# Shaping a minibinder interface against TusB

The target was the sulfurtransferase complex subunit TusB from Halobacteria, possibly a single domain of it: MLYLIDEPMADIGLRTAAGDPEAVVVLLQDGVYLTPEIDADLYAVEKDVAVRGVDLPTEIESVSYDAVVELIVENEVKNFA

The starting design was an 89-residue minibinder: GSKIEKLEKRARALVAKIKKEPDESDMLQLLLIVIDFKDEKEKSRDEEEKEELYEEIIELLEALIEAYAKLGNPELGDAIERFKKRIEQ

The predicted pose of the binder on its target:
Amino acid sequence: MLYLIDEPMADIGLRTAAGDPEAVVVLLQDGVYLTPEIDADLYAVEKDVAVRGVDLPTEIESVSYDAVVELIVENEVKNFA
Amino acid sequence: GSKIEKLEKRARALVAKIKKEPDESDMLQLLLIVIDFKDEKEKSRDEEEKEELYEEIIELLEALIEAYAKLGNPELGDAIERFKKRIEQ
Repeated sequence: MLYLIDEPMADIGLRTAAGDPEAVVVLLQDGVYLTPEIDADLYAVEKDVAVRGVDLPTEIESVSYDAVVELIVENEVKNFA
Repeated sequence: GSKIEKLEKRARALVAKIKKEPDESDMLQLLLIVIDFKDEKEKSRDEEEKEELYEEIIELLEALIEAYAKLGNPELGDAIERFKKRIEQ
């Protein structure tokens, strides 16, 4: 399952993703400030990171908007953004 | 307004904006509204509401396809088209 997570709904979004062994998480907007401590594939939108000046931890990979669109159209999605 | 009415208002504003000037952030936001409409359609027990949400989803995806063509990114337009066709089934 693909989880799209912004800061306002992050608590419920990350708890939901933590229950999914195949979770893929994309952090968007202010969600890029988060450092989730869950066992999932973690991504952050590169332009959101750059605008905010965030130093991503090594376990979080930056991705383009185009990559996020491809993920959205090819997967089952839960929107917490 | 209802949740659906708020989403429709926002979607119309985004469609108008991306028709004038395609923007990848606005286009992602519009795609997220499509996802929210899909969720609302699956939860609905009203067949007329389901049909209205279906038509709205298709219309927004068509606007996205046109916008990607204007941006010079036909590969993402093709991905949206395949997504739209899966929904039309």

The site centred on a helical stretch of the target, where Tyr65, Val68, Val69, Ile72 and Val73 formed a hydrophobic surface bordered by the acidic Asp66, Glu70 and Glu74. Strand residues Leu4, Val77 and Asn79 and loop residues Leu28 and Ala81 completed it. The binder initially met this surface mainly through helices 2 and 4. All structures and binding outcomes described here were computed, not measured.

## Helix 2 and the target helix

In round 1, swapping in Gln29Leu + Leu31Tyr + Ile35Trp + Arg86Tyr gave a far weaker predicted binder. Originally, binder Leu31 had rested against target Val69 and Ile72, and binder Ile35 against Ile72 and Val77. Larger rings may have crowded this surface, but the variant could not be placed reliably, leaving the cause unresolved.

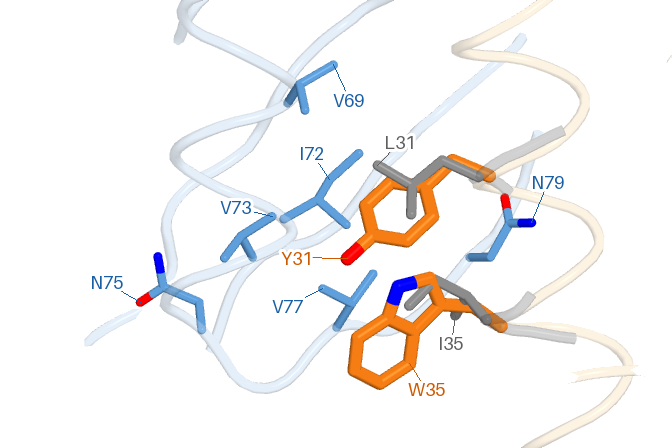
Leu31Tyr and Ile35Trp beside target Val69, Ile72 and Val77, with old side chains gray, new ones orange and target residues blue. Dashes in these pictures mark polar contacts in a single prediction; the text goes by what most predictions agree on, which may be fewer bonds.

In round 2, Glu24Arg strengthened predicted binding. On binder helix 2, glutamate had formed a salt bridge with target Lys47 but lay close to the like-charged Asp66. Arginine kept the packing against target Tyr65 and paired with Asp66 instead, probably turning repulsion into attraction. Binder Tyr68 also gained a hydrogen bond to that aspartate, and binder Leu31 reached target Val73. This variant became the baseline.

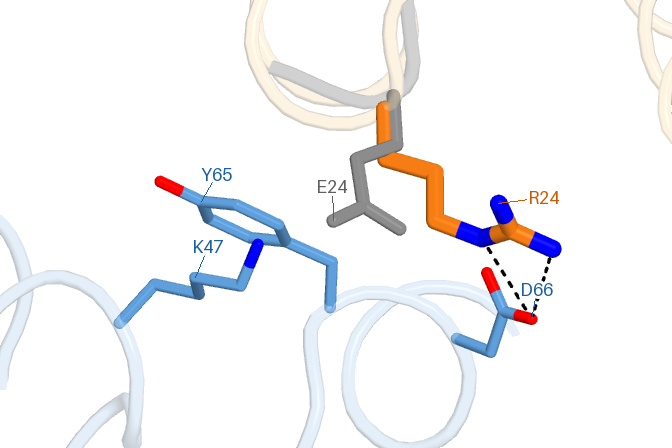
Glu24Arg beside target Lys47, Tyr65 and Asp66.

When the binder carried Ser25Leu + Leu28Ile + Leu32Val + Arg82Ile, in round 3, its computed affinity fell. Binder Ile28 added a contact with target Val69, but binder Tyr68 lost its hold on both Asp66 and Val69. The β-branched replacements may have suited the helices poorly, although none was tested alone.

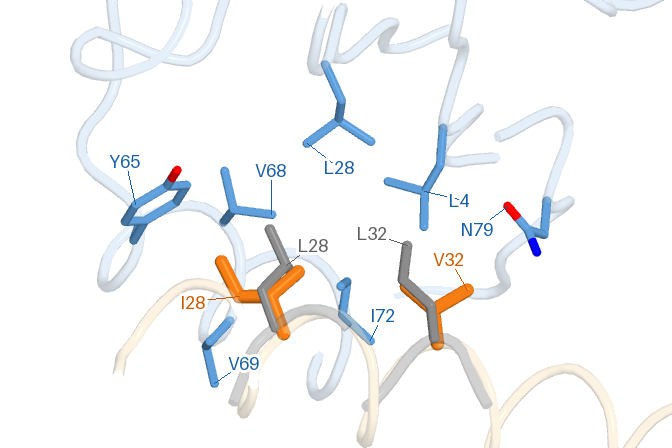
Leu28Ile and Leu32Val near target Leu4, Tyr65, Val68 and Val69.

Round 4 flagged Phe83Val as probably indistinguishable from the baseline in predicted binding. The smaller side chain on helix 4 still met target Val73, suggesting that a ring was unnecessary. Some contacts lapsed without evident cost, including the hydrogen bond from binder Tyr68.

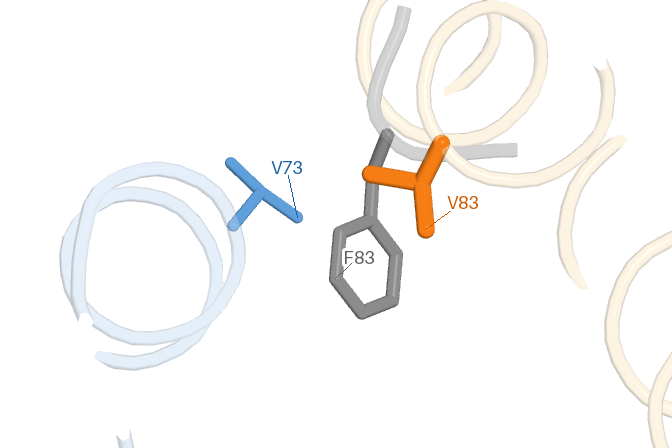
Phe83Val beside target Val73.

Given Leu28Phe + Leu32Ala + Tyr68Thr + Arg82Val, the round 5 variant was expected to fall far short of the baseline. Binder Phe28 extended to target Leu4 and Ile72, but the pose shifted. Binder Arg24 traded target Asp66 for Asp48, and binder Thr68 made no lasting contact. The new packing apparently could not offset the disruption around Asp66.

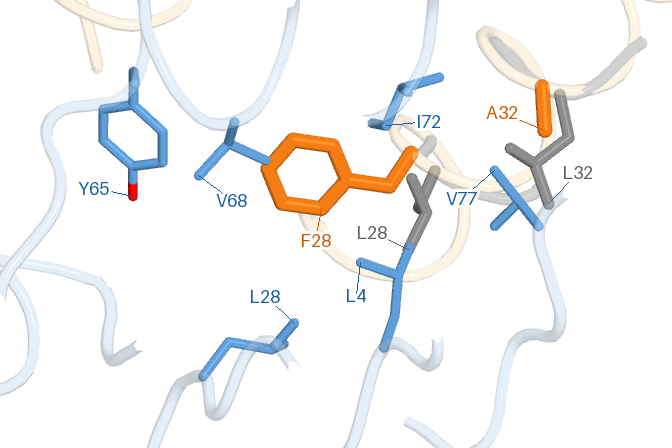
Leu28Phe and Leu32Ala near target Leu4, Tyr65, Ile72 and Val77, with the old binder overlaid on the new pose.

## The surface around target Val73

Adding Phe83Tyr in round 6 made essentially no difference to modelled binding. The ring still lay against target Val73, and its hydroxyl found no new partner.

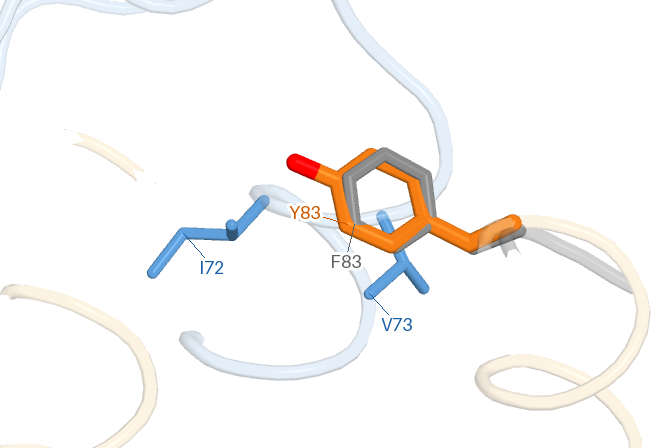
Phe83Tyr beside target Ile72 and Val73.

With Leu31Phe swapped in, the round 7 design was predicted to bind much like the baseline. Phenylalanine covered the same target residues as leucine, Val69, Ile72 and Val73, so the extra bulk seemed tolerated but unproductive.

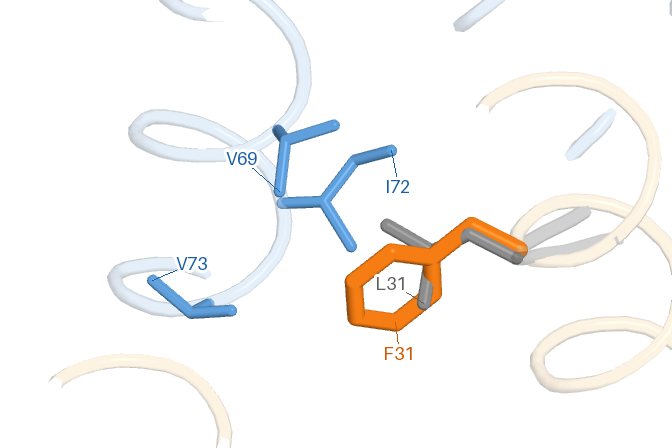
Leu31Phe against target Val69, Ile72 and Val73.

In round 8, Gln29Arg + Leu31Phe + Arg82Lys + Phe83Met left predicted binding about unchanged. Binder Phe31 and Met83 preserved the hydrophobic contacts, while positions 29 and 82 were marginal to the interface both before and after mutation.

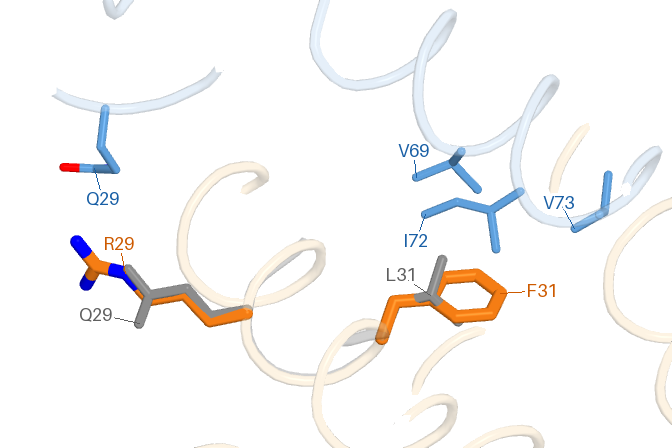
Leu31Phe and Gln29Arg near target Gln29, Val69, Ile72 and Val73.

## The acidic border

With Arg24Glu + Leu31Phe + Ala79Gly + Arg82Pro in round 9, computed affinity fell sharply. The reversion returned a negative charge to the vicinity of target Asp66, and binder Tyr68 lost its hydrogen bond there. Glycine and proline may also have destabilised helix 4, whose Leu76 and Ile80 both left target Val69.

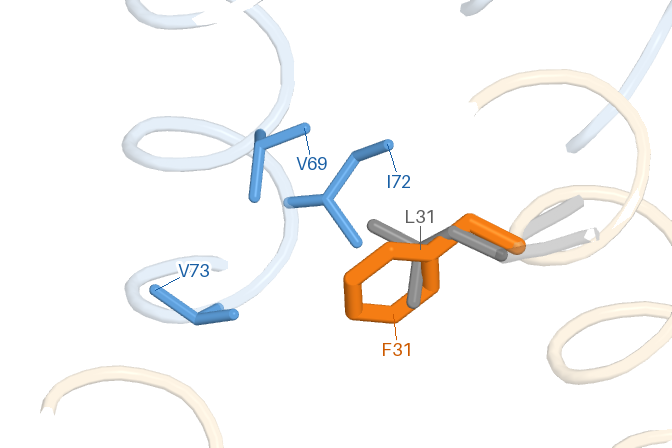
Leu31Phe beside target Val69, Ile72 and Val73.

Round 10 flagged Arg24Lys + Asn73Tyr + Phe83Val + Arg86Lys as probably much looser than the baseline in modelled binding. Binder Lys24 retained the salt bridge, and Phe83Val alone had been neutral. Suspicion therefore fell on the lost hydrogen bonds, notably from the binder's loop residue Asn73 to target Asp66 and from binder Arg86 to the backbone of target Val73. Binder Tyr68 also disengaged.

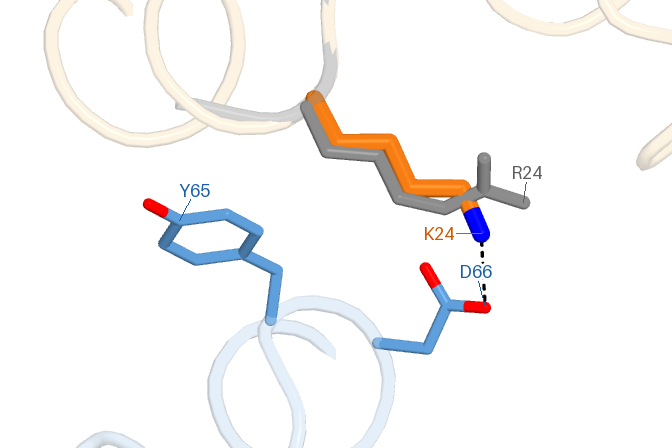
Arg24Lys beside target Tyr65 and Asp66.

Given Leu28Tyr + Leu76Phe + Ala79Glu + Ile80Val, the round 11 variant was expected to bind far less well than the baseline. Binder Glu79 sat near target Glu70 and Glu74, where repulsion was likely. Binder positions 76 and 80 also gave up their packing against target Val69, so both charge and shape may have contributed.

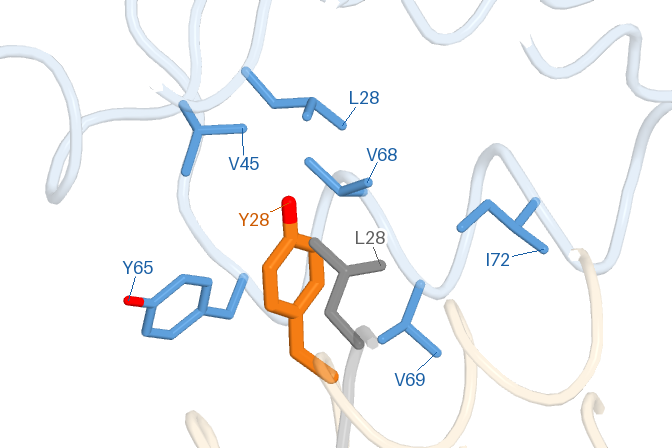
Leu28Tyr near target Tyr65, Val68, Val69 and Ile72.

## The strand-side patch and helices 3 and 4

Adding Leu32Phe in round 12 made predicted binding weaker. On helix 2, leucine had only grazed target Leu4, Leu28 and Ile72, whereas phenylalanine pressed against them. Binder Tyr68 lost its hydrogen bond, but that had been harmless in round 4, so the contacts did not fully explain the result. The rigid ring may have fitted awkwardly.

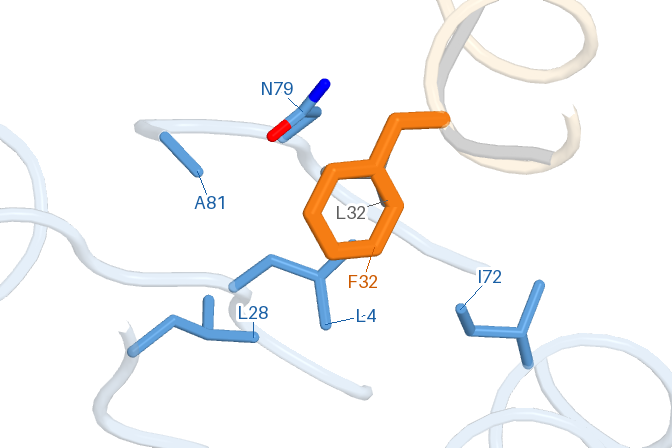
Leu32Phe among target Leu4, Leu28, Ile72, Asn79 and Ala81.

In round 13, swapping in Leu28Ile + Leu31Lys + Leu76Tyr + Arg86Trp produced a far weaker predicted binder. No dependable pose emerged. One plausible cause was lysine at binder position 31, which would bury a charge against target Val69, Ile72 and Val73.

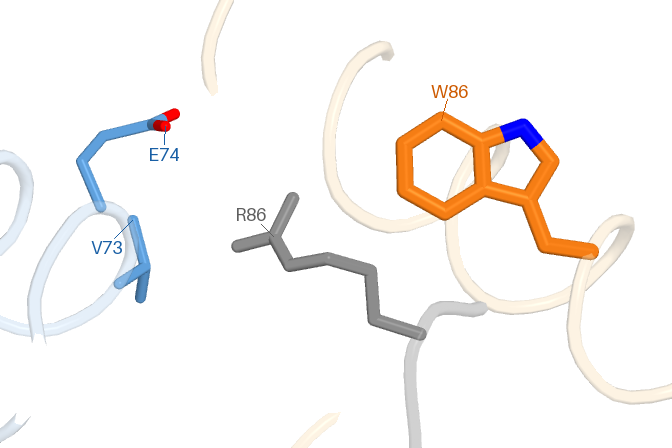
Arg86Trp near target Val73 and Glu74, with the variant overlaid on the earlier pose.

In round 14, Leu76Met + Gly77Ala + Phe83Tyr + Arg86Gln left modelled binding roughly unchanged. Binder Met76 spanned target Asp66, Val69 and Glu70 as leucine had, and Ala77 stayed clear of the target. Binder Gln86 lacked the backbone hydrogen bond to target Val73, suggesting that this bond was dispensable here.

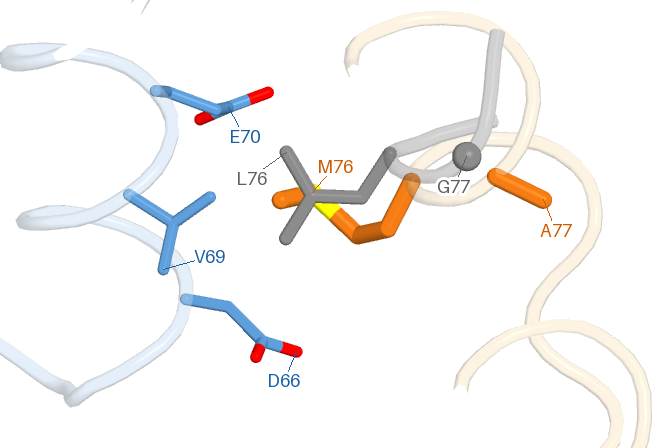
Leu76Met and Gly77Ala near target Asp66, Val69 and Glu70.

When the binder carried Tyr68Asn alone, in round 15, its computed affinity dropped steeply. From helix 3, tyrosine had hydrogen-bonded to target Asp66 and leaned on Val69. Asparagine did neither, presumably being too short. Since the hydrogen bond could lapse harmlessly, the ring's bulk and packing probably mattered.

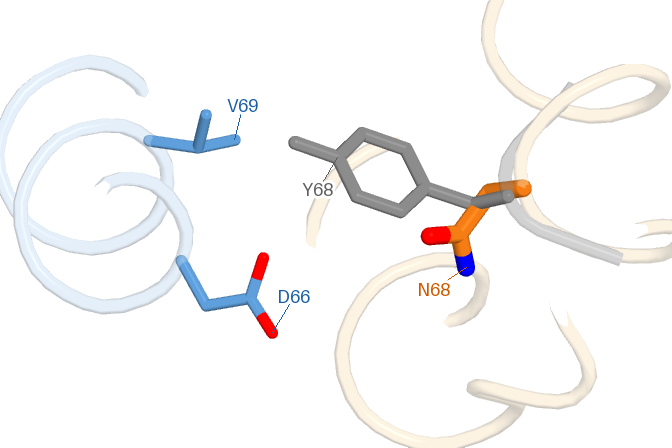
Tyr68Asn near target Asp66 and Val69.

Given Leu32Met + Glu59Ala + Leu76Met + Phe83Tyr, the round 16 variant was expected to surpass the baseline, and all four mutations were carried forward. Binder Met32 settled against target Leu4 and Leu28, perhaps because a flexible chain could adapt where phenylalanine could not. Binder Met76 and Tyr83 kept their predecessors' contacts, Ala59 lay outside the interface, and Tyr68 shifted its packing from target Val69 to Asp66. Met32 was thus a plausible contributor, but its effect was not isolated.

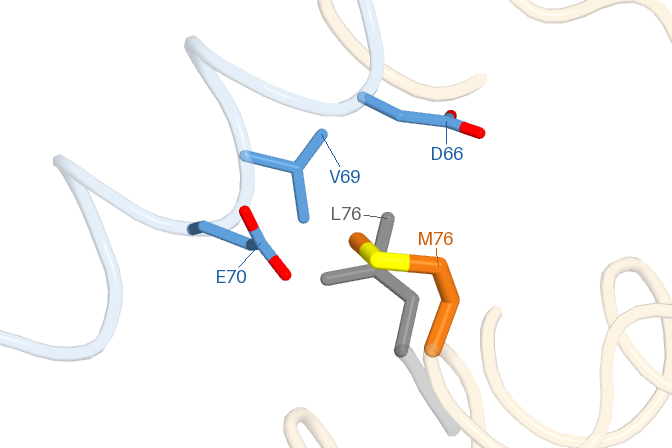
Leu76Met beside target Asp66, Val69 and Glu70.

## The surface around target Tyr65

Round 17 flagged Ser25Phe as probably equivalent to the new baseline in predicted binding. On helix 2, phenylalanine kept serine's contact with target Tyr65 and added one with target Gln29, a polar residue that perhaps offered the ring little.

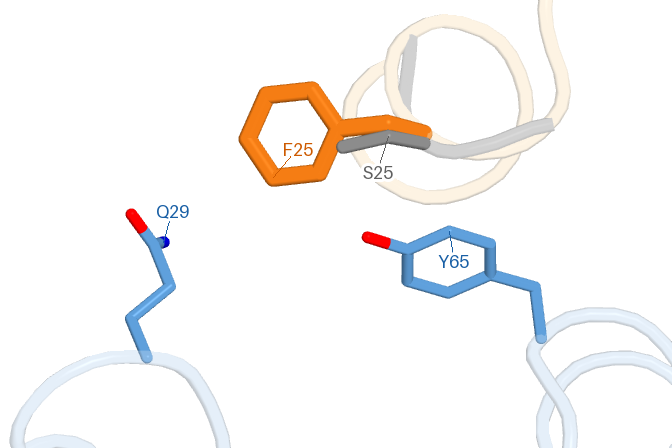
Ser25Phe beside target Gln29 and Tyr65.

Adding Ser25Val + Leu28Val + Leu31Ile + Met76Arg in round 18 made modelled binding much weaker. Binder Arg76 formed salt bridges with target Asp66 and Glu70 but no longer covered Val69. Binder Val28 fell short of target Val68, binder positions 24 and 25 left Tyr65, and binder Tyr68 left Asp66. Charge pairing apparently could not compensate for these losses.

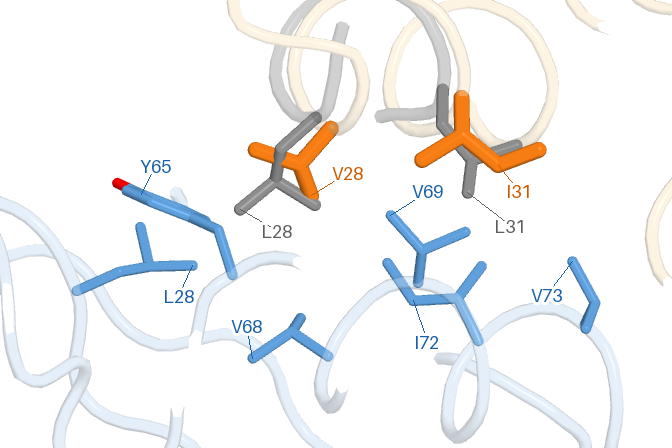
Leu28Val and Leu31Ile near target Tyr65, Val68, Val69 and Ile72.

In round 19, swapping in Leu28Lys gave a far weaker predicted binder. Leucine had nestled against target Tyr65 and Val68, whereas lysine hydrogen-bonded to the backbone of target Asn79 in a different pose. The hydrophobic patch probably could not accommodate a charge.

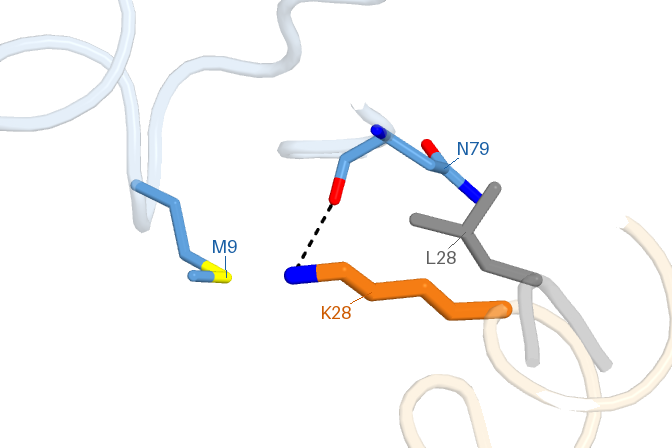
Leu28Lys near target Met9 and Asn79, with the old binder overlaid on the new pose.

## The interface as a whole

The best design came from round 16. It carried Glu24Arg + Leu32Met + Glu59Ala + Leu76Met + Phe83Tyr and was predicted to bind far better than the starting design, through a confidently modelled interface.

Its sequence was: GSKIEKLEKRARALVAKIKKEPDRSDMLQLLMIVIDFKDEKEKSRDEEEKEELYEEIIALLEALIEAYAKLGNPEMGDAIERYKKRIEQ

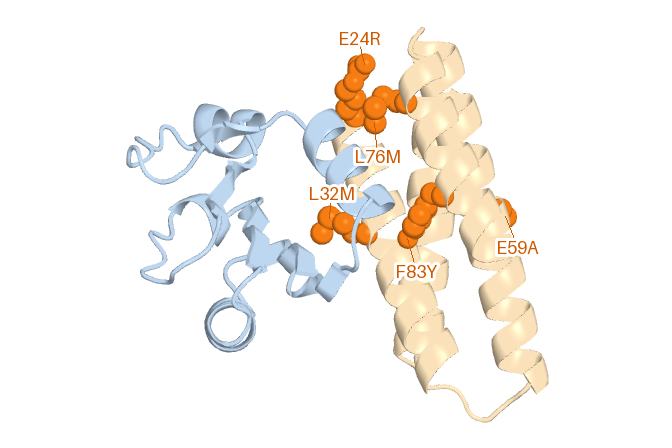
The final complex, with the target pale blue, the binder pale orange and side chains differing from the start as orange spheres.

The predictions favored a hydrophobic centre, with binder Leu28, Leu31 and Ile35 covering the target from Tyr65 to Val77, and leucine or methionine at binder position 76 joining Ile80 over target Val69. Beside this centre, they favored surrounding target Asp66 with a positive charge at binder position 24, tyrosine at 68 and, less certainly, asparagine at 73. Flexible methionine appeared to suit binder position 32, while position 83 accepted several largely hydrophobic side chains.

The predictions argued against a charge at binder position 28, a short polar residue at 68, phenylalanine at 32 and acidic residues facing the target's acidic border. Phenylalanine at 25 or 31 brought no computed benefit, which suggested that this target rewarded fit and well-placed charge more than added bulk.